Side-chain substitutions in a nanobody designed against a Paenibacillus WYL domain protein

The target was a WYL domain-containing protein from Paenibacillus, and the sequence used may represent only one of its domains. The binding site lay mainly on beta strands, with small contributions from a helix and loops, and combined hydrophobic side chains, glycines and arginines.

Target sequence: MVANMGRYAGRTVEIVYIDRHDRITQRTVVVLGVGDGEVQAFCLRKREPRRFKLDRILAVSVPGGRRTG

Starting nanobody (VHH, 126 residues): QVQLQESGGGLVQAGGSLRLSCAASGGTSGIAVMAWFRQAPGKAREFAAGIAVDTGETDYEDSVKGRFTISRDNAKNTMYLQMNSLKPEDTAVYYCAAYAVRYSGSDYDGSYYEYWGKGTQVTVSS

Co-folded model of the target and the binder:
């Protein structure tokens, strides 16, 4: 079984993420690495790859794809 | 194996413009992000601009926003940095970087690579 985020490898997505302070944030990222319970993604606003815990990702969407989903 | 080659650097007066190019060659199909970093004398290398390959979405370091424009030509596997209204503090070596997801056949393997060019010098005189 492949982790749900691996299907977005190399693609820009919006994630809804609960941070370490229990705040819900929305982030636009390019998915780079998936493994060991984490996603490594280039966060366009942070300008470098970041690690996101898979169990803190609440939702994922593809920007601009409103009519298909 | 991705190879990156920068070009277009040089000497220019303050207020002038330059256009940098970064040509990518080799196994370029997994490139997901391309970016420009710069390193001024005596300083750490820092992000200047980045572009997402799939959407063309861009971001910029605050000091260059509104003056620099990153773009990419998918057909040529070439990224550009148009630098306008140049200032002496823009003097730096500019590096091209690429972040490429790794596939084993058609299957994504969970990993990615970083590739870096050798850099091109930009010097802005007063």
């Amino acid at each position: 079984m492949v982790a749900n985020m691996g299907r977005y490898a190399g693609r820009t997505v919006e994630i809804v993420y609960i941070d370490r302070h229990d705040r819900i944030t929305q982030r636009t990222v390019v998915v780079l690495g998936v493994g060991d319970g984490e996603v490594q993604a280039f966060c366009l606003r942070k300008r470098e790859p970041r690690r996101f815990k898979l169990d803190r990702i609440l939702a994922v969407s593809v920007p601009g794809g409103r009519r298909t989903g | 194996q991705v190879q990156l080659q920068e070009s277009g650097g040089g000497l220019v007066q303050a207020g002038g413009s330059l256009r940098l190019s970064c040509a990518a060659s080799g196994g370029t199909s997994g490139i997901a992000v391309m970016a420009w970093f710069r390193q001024a004398p005596g300083k750490a290398r820092e992000f200047a601009a980045g572009i997402a390959v799939d959407t063309g979405e861009t971001d910029y370091e605050d000091s260059v926003k509104g003056r620099f424009t990153i773009s990419r030509d998918n057909a040529k596997n070439t990224m550009y940095l148009q630098m306008n209204s140049l200032k002496p503090e823009d003097t730096a070596v500019y590096y091209c970087a690429a972040y490429a997801v790794r596939y084993s056949g058609s299957d994504y393997d969970g990993s990615y690579y970083e590739y870096w060019g050798k850099g091109t010098q930009v010097t802005v005189s007063s």

Residues are numbered sequentially along each chain, not by an antibody convention. All structures were predicted, and every verdict on binding came from scoring their interfaces, not from measurement.

In the starting model, the binder's CDR1 lay against target G10, V30 and F42, while CDR2 reached R11, T12 and L44 and the framework met R47. CDR3 covered target G6, A9, L32 to V34, Q40 and P49. Each variant was made from, and compared with, the best design so far.

The first variant carried V33F in CDR1, where the valine had rested against target V30 and F42. It ranked higher and was carried forward. The phenylalanine kept these contacts and reached target L44, while binder F47 gained contact with target F42 and binder D59 left L44. The larger ring probably covered this hydrophobic patch more completely.

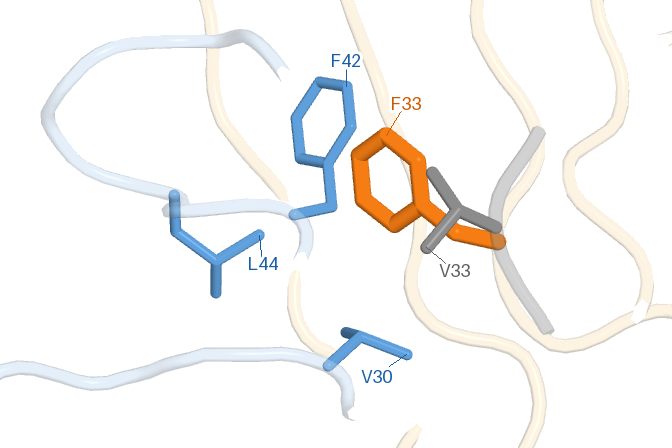
V33F beside target V30, F42 and L44, with the old side chain in gray, the new one in orange and target residues in blue. Each close-up shows one of several predicted models, with close polar atoms joined by dashes; the text follows the consensus of the predictions, so the two can differ.

F33L/Y103S replaced that ring together with a CDR3 tyrosine that only grazed target A9. The pair was predicted to destabilize the complex. L33 fell short of target L44, S103 made no lasting contact, and target R47 lost a salt bridge from binder D59 and a hydrogen bond from the backbone of binder Y60. Poorer coverage of the patch was plausible, although the substitutions were not separated.

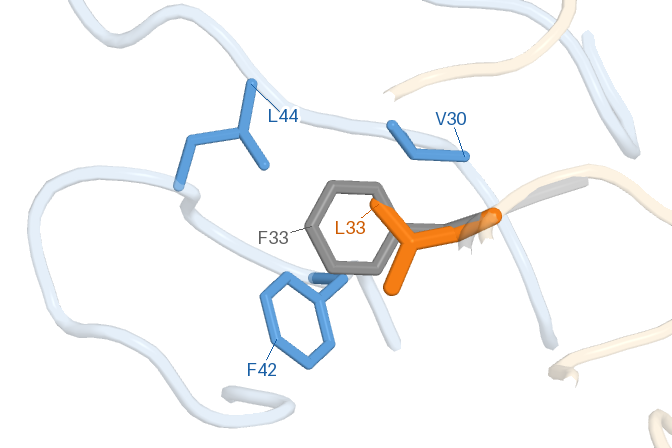
F33L with target V30, F42 and L44.

Y99R altered a CDR3 tyrosine that lay against target L32, F42 and P49. It was computed to be highly unfavorable, and the binder could no longer be placed reliably. A flexible, charged side chain was presumably a poor replacement for a flat ring on this nonpolar surface.

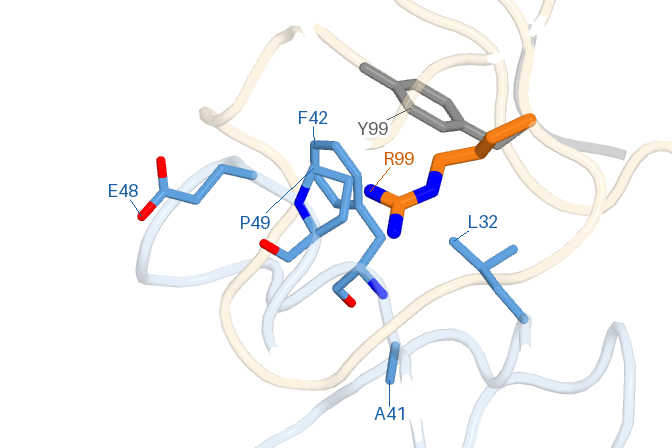
Y99R superimposed on the earlier pose, with target L32, F42 and P49.

D107F/S111R changed two CDR3 residues, an aspartate with no persistent target contact and a serine that brushed target L32 and G33. This variant was superior by the score and became the best design so far. F107 remained clear of the target, R111 only skimmed L32, and binder T55 and E57 drew away from target T12 and L44, respectively. The contacts did not explain the gain.

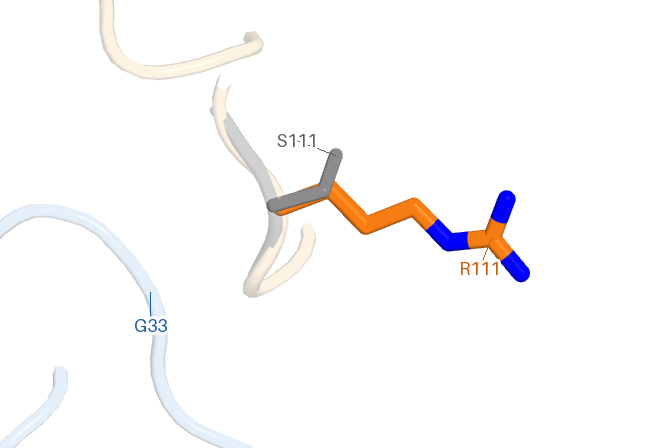
S111R near target G33.

F33V/G56D removed the ring lying on target V30, F42 and L44 and replaced a CDR2 glycine that had no regular target contact. The combination was predicted to be severely damaging, and no dependable binding geometry emerged. Besides the loss of the ring, aspartate may have strained a loop that relied on the flexibility of glycine.

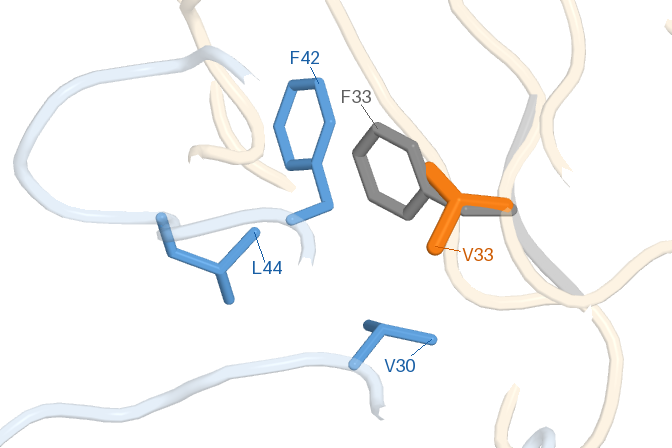
F33V superimposed on the earlier pose, with target V30, F42 and L44.

In V101Q/Y112N, the CDR3 valine had touched target A9, G10 and L32, and the tyrosine target L32 and Q40. The variant ranked far lower, with its placement left uncertain. Both substitutions put polar amides where larger nonpolar surfaces had covered L32, and either or both could have been responsible.

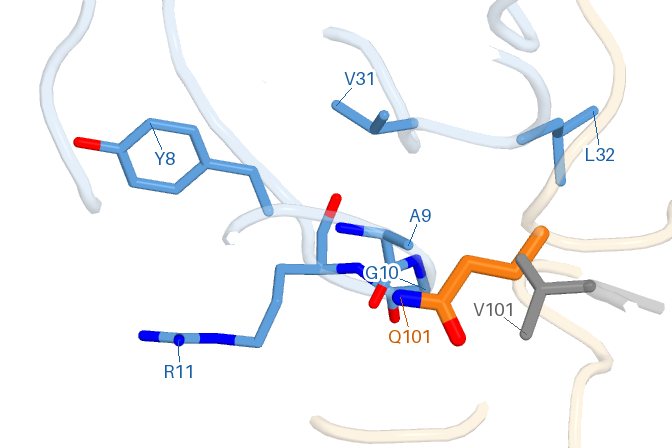
V101Q superimposed on the earlier pose, with target A9, G10 and L32 among the residues drawn.

Y99L again replaced the tyrosine that spanned target L32, F42 and P49. It was markedly inferior by the score. The binder shifted, leucine retained only F42, and binder F33 and F47 both lost their contact with that residue. Since arginine had also fared badly, the position appeared to need the breadth of an aromatic ring as well as hydrophobicity.

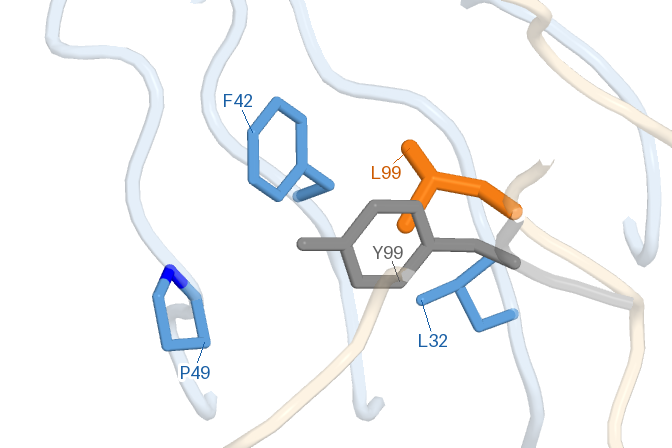
Y99L with target L32, F42 and P49.

R102N/Y108F combined two CDR3 substitutions. The arginine had no sustained target contact, whereas the tyrosine lay on target G6, A9 and V34 and hydrogen-bonded to the backbone of L32 and V34. The pair was predicted to be advantageous and was retained. F108 gave up the hydrogen bonds but kept the packing and extended it to G33, while N102 stayed off the target. The tyrosine hydroxyl therefore seemed dispensable, though the gain could not be assigned to either substitution.

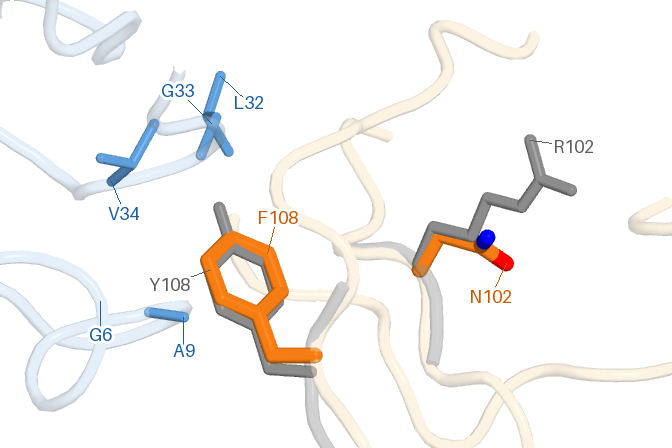
Y108F/R102N with target G6, A9 and L32 to V34.

A52T/D54T lay in CDR2. The alanine was in marginal contact with target T12 and V30, while the aspartate rested against R11 and T12 and hydrogen-bonded to both the backbone and the side chain of T12. The variant was predicted to destabilize the complex greatly, and its orientation was unresolved. Threonine at 54 may have failed to reproduce the carboxylate's hydrogen bonds, or a branched residue at 52 may have crowded the interface.

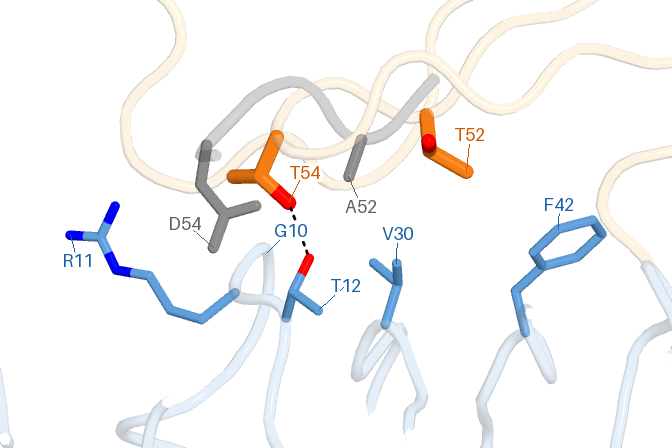
D54T/A52T with target R11, T12 and V30 among the residues drawn.

F108N exchanged the ring on target G6, A9, G33 and V34 for a small amide. It was predicted to be tolerated, with essentially no change in rank, and was not adopted. N108 merely brushed target D36, and the backbone hydrogen bond between binder G110 and target V34 disappeared. However, binder F107 moved onto G33 and V34, and N102 formed a backbone hydrogen bond with target L32. This rearrangement of CDR3 probably offset the losses.

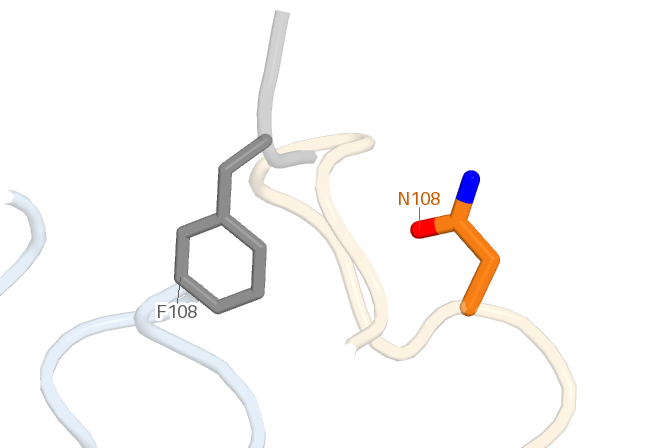
F108N, with the old binder superimposed on the new pose and no target residue near enough to draw.

F33V/E57L replaced the ring on target V30, F42 and L44 along with a CDR2 glutamate at the fringe of target T12, T28 and L44. It ranked lower. V33 touched only V30 and F42, L57 took up contact with L44, and binder F47 lost target F42. Reaching L44 from another position apparently did not make up for the missing ring.

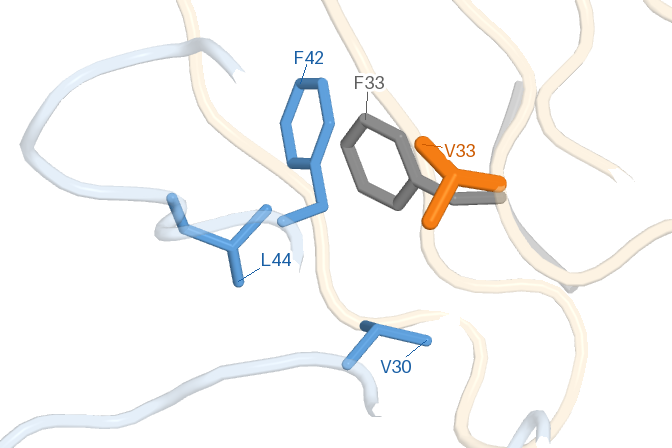
F33V, from the variant that also carried E57L, with target V30, F42 and L44.

F108L/G110S altered the ring on target G6, A9, G33 and V34 and the glycine whose backbone bonded to V34. The result was about level by the score, and the pair was not kept. The pose shifted, with L108 against target R51, S110 free of the target, and binder V101 and Y112 withdrawn from target L32. Compensation again seemed to come from binder F107, now on V34 and G35, and from a backbone bond between N102 and L32.

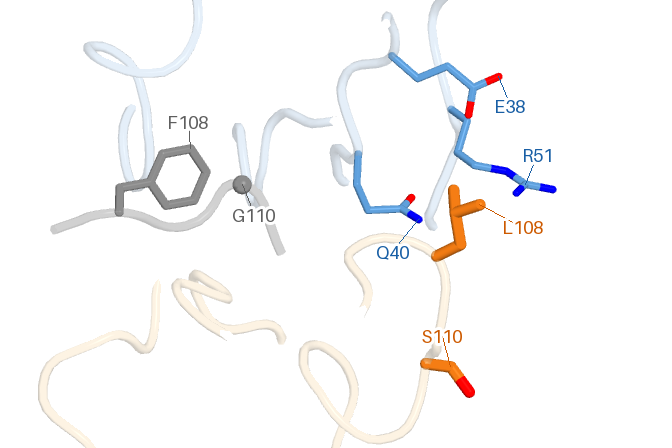
F108L/G110S with target E38, Q40 and R51, the old binder being superimposed on the new pose.

F33L/D59G removed both the ring on target V30, F42 and L44 and the CDR2 aspartate that formed a salt bridge with target R47. It was computed to be unfavorable. This time L33 kept the ring's contacts, G59 lay just within reach of L44, and binder D62 took over the salt bridge, but binder Y99 lost target P49. Leucine may have touched the patch without covering it as well, although the glycine could also have contributed.

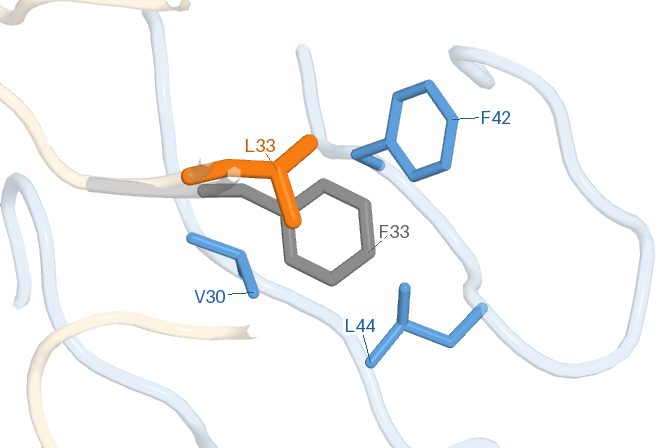
F33L, from the variant that also carried D59G, with target V30, F42 and L44.

D59Y/Y103L replaced the same partner of target R47 and the tyrosine at the edge of target A9. The variant was far inferior by the score, and no trustworthy complex was obtained. Exchanging a charge pair for a bulky neutral ring was a likely cause, but an effect of L103 on CDR3 could not be excluded.

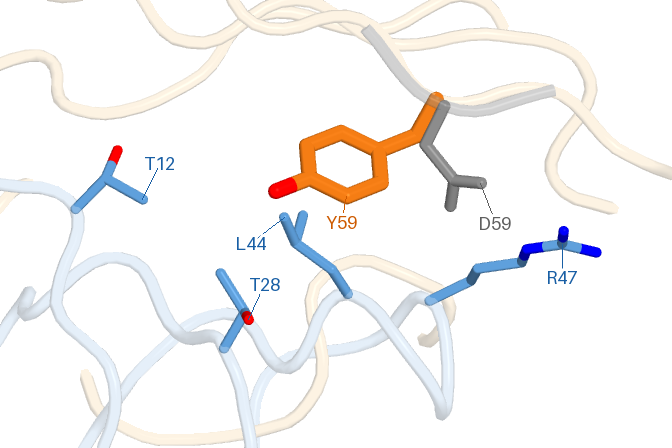
D59Y superimposed on the earlier pose, with target T12, T28, L44 and R47.

E57V/D59L made two CDR2 acids hydrophobic, one loosely adjoining target T12, T28 and L44 and the other paired with target R47. It was predicted to be very damaging, and the docking became uncertain. Every variant lacking D59 had ranked lower, which suggested that the arginine favored an acidic partner there, although that position was never changed alone.

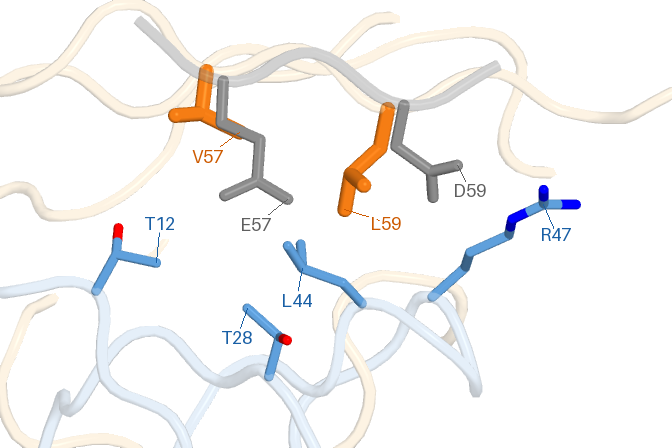
E57V/D59L superimposed on the earlier pose, with target T12, T28, L44 and R47.

F33V was then made by itself, removing the ring from target V30, F42 and L44. It ranked lower. Valine lost L44, and contacts gained by binder T55 with target T12 and by E57 with L44 did not compensate. This isolated the value of the ring, and the smaller penalty than that of F33V/G56D hinted that G56D had done harm of its own in that earlier background.

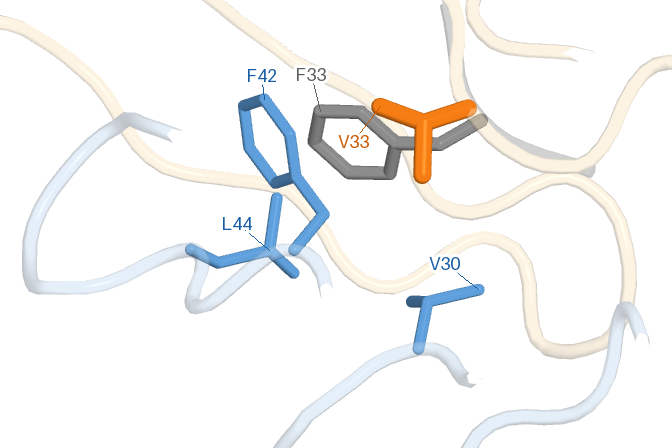
The single substitution F33V with target V30, F42 and L44.

F33Y added a hydroxyl to the ring that contacted target V30, F42 and L44. It was predicted to stabilize the complex and became the best design so far. Y33 lay on F42 and L44 but no longer on V30, and binder F47 lost target F42. The result fitted a preference for an aromatic residue, but no new hydrogen bond appeared, and the advantage over phenylalanine remained unexplained.

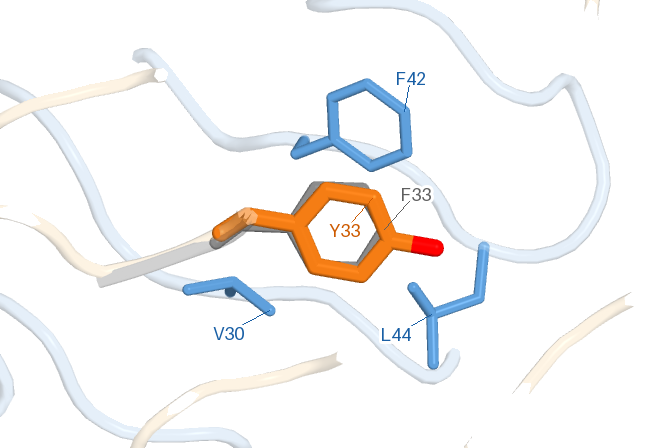
F33Y with target V30, F42 and L44.

G110R placed a long, charged side chain on the CDR3 glycine whose backbone bonded to target V34. It was predicted to be tolerated without benefit and was not carried forward. The bond was lost, R110 only grazed target P49, and binder V101 and Y112 left target L32. Binder N102 bonded to the backbone of L32, while F107 and F108 reached target G35 and R51, respectively, so the loop seemed once more to have found a comparable arrangement.

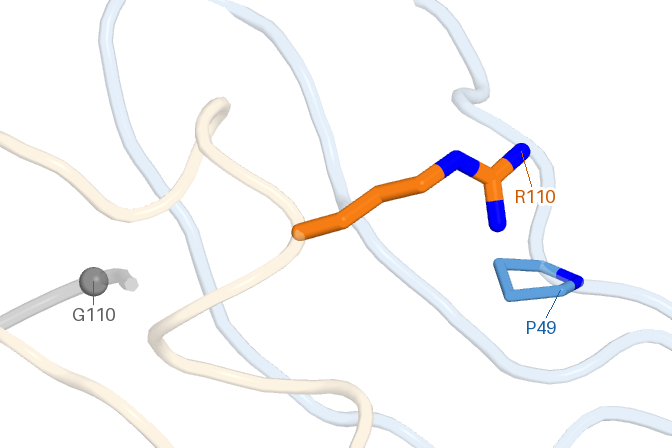
G110R near target P49, with the old binder superimposed on the new pose.

A32G removed the CDR1 methyl group that rested on target G10. It was computed to be strongly unfavorable. G32 made no stable contact, the binder shifted, and the backbone bond between binder G110 and target V34 was lost. The methyl group probably seated the binder against the exposed backbone at G10, and glycine may also have loosened CDR1.

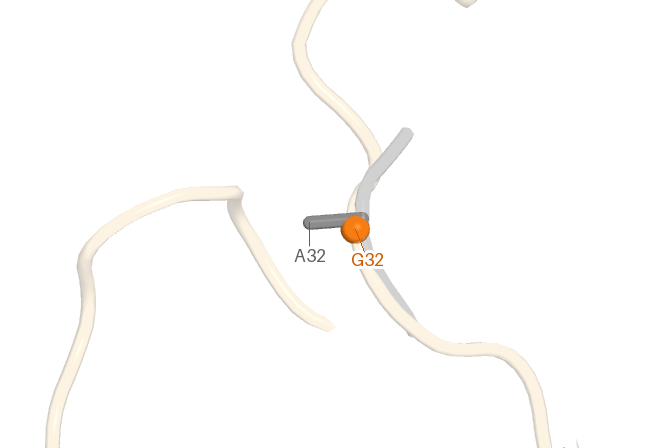
A32G, with the old binder superimposed on the new pose and no target residue near enough to draw.

The best design overall was thus the F33Y variant, which differed from the start by V33Y/R102N/D107F/Y108F/S111R. It ranked far higher than the starting nanobody, and its interface was predicted with confidence.

Final sequence: QVQLQESGGGLVQAGGSLRLSCAASGGTSGIAYMAWFRQAPGKAREFAAGIAVDTGETDYEDSVKGRFTISRDNAKNTMYLQMNSLKPEDTAVYYCAAYAVNYSGSFFDGRYYEYWGKGTQVTVSS

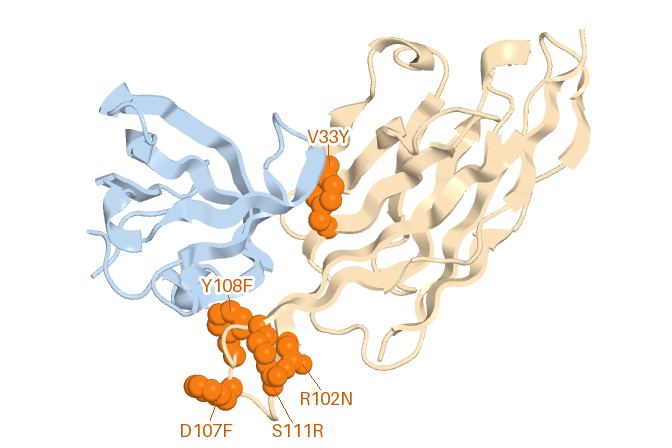
The final complex, with the target in pale blue, the binder in pale orange and side chains that differ from the start as orange spheres.

Taken together, the predictions favored aromatic coverage of the target's hydrophobic strand surface, with tyrosine (or, less well, phenylalanine) at binder position 33 against F42 and L44, and tyrosine at 99 across L32, F42 and P49. They also favored alanine at 32 against target G10. On the weaker evidence of paired substitutions, they supported keeping binder D54 at target T12, D59 opposite R47, and V101 and Y112 over L32. Binder positions 108 and 110 were more forgiving, apparently because CDR3 could rearrange along the strand from L32 to V34. The changes to avoid, by these predictions, were aliphatic residues at 33, leucine or arginine at 99, glycine at 32 and, more tentatively, polar amides at 101 and 112 or loss of the acids at 54 and 59.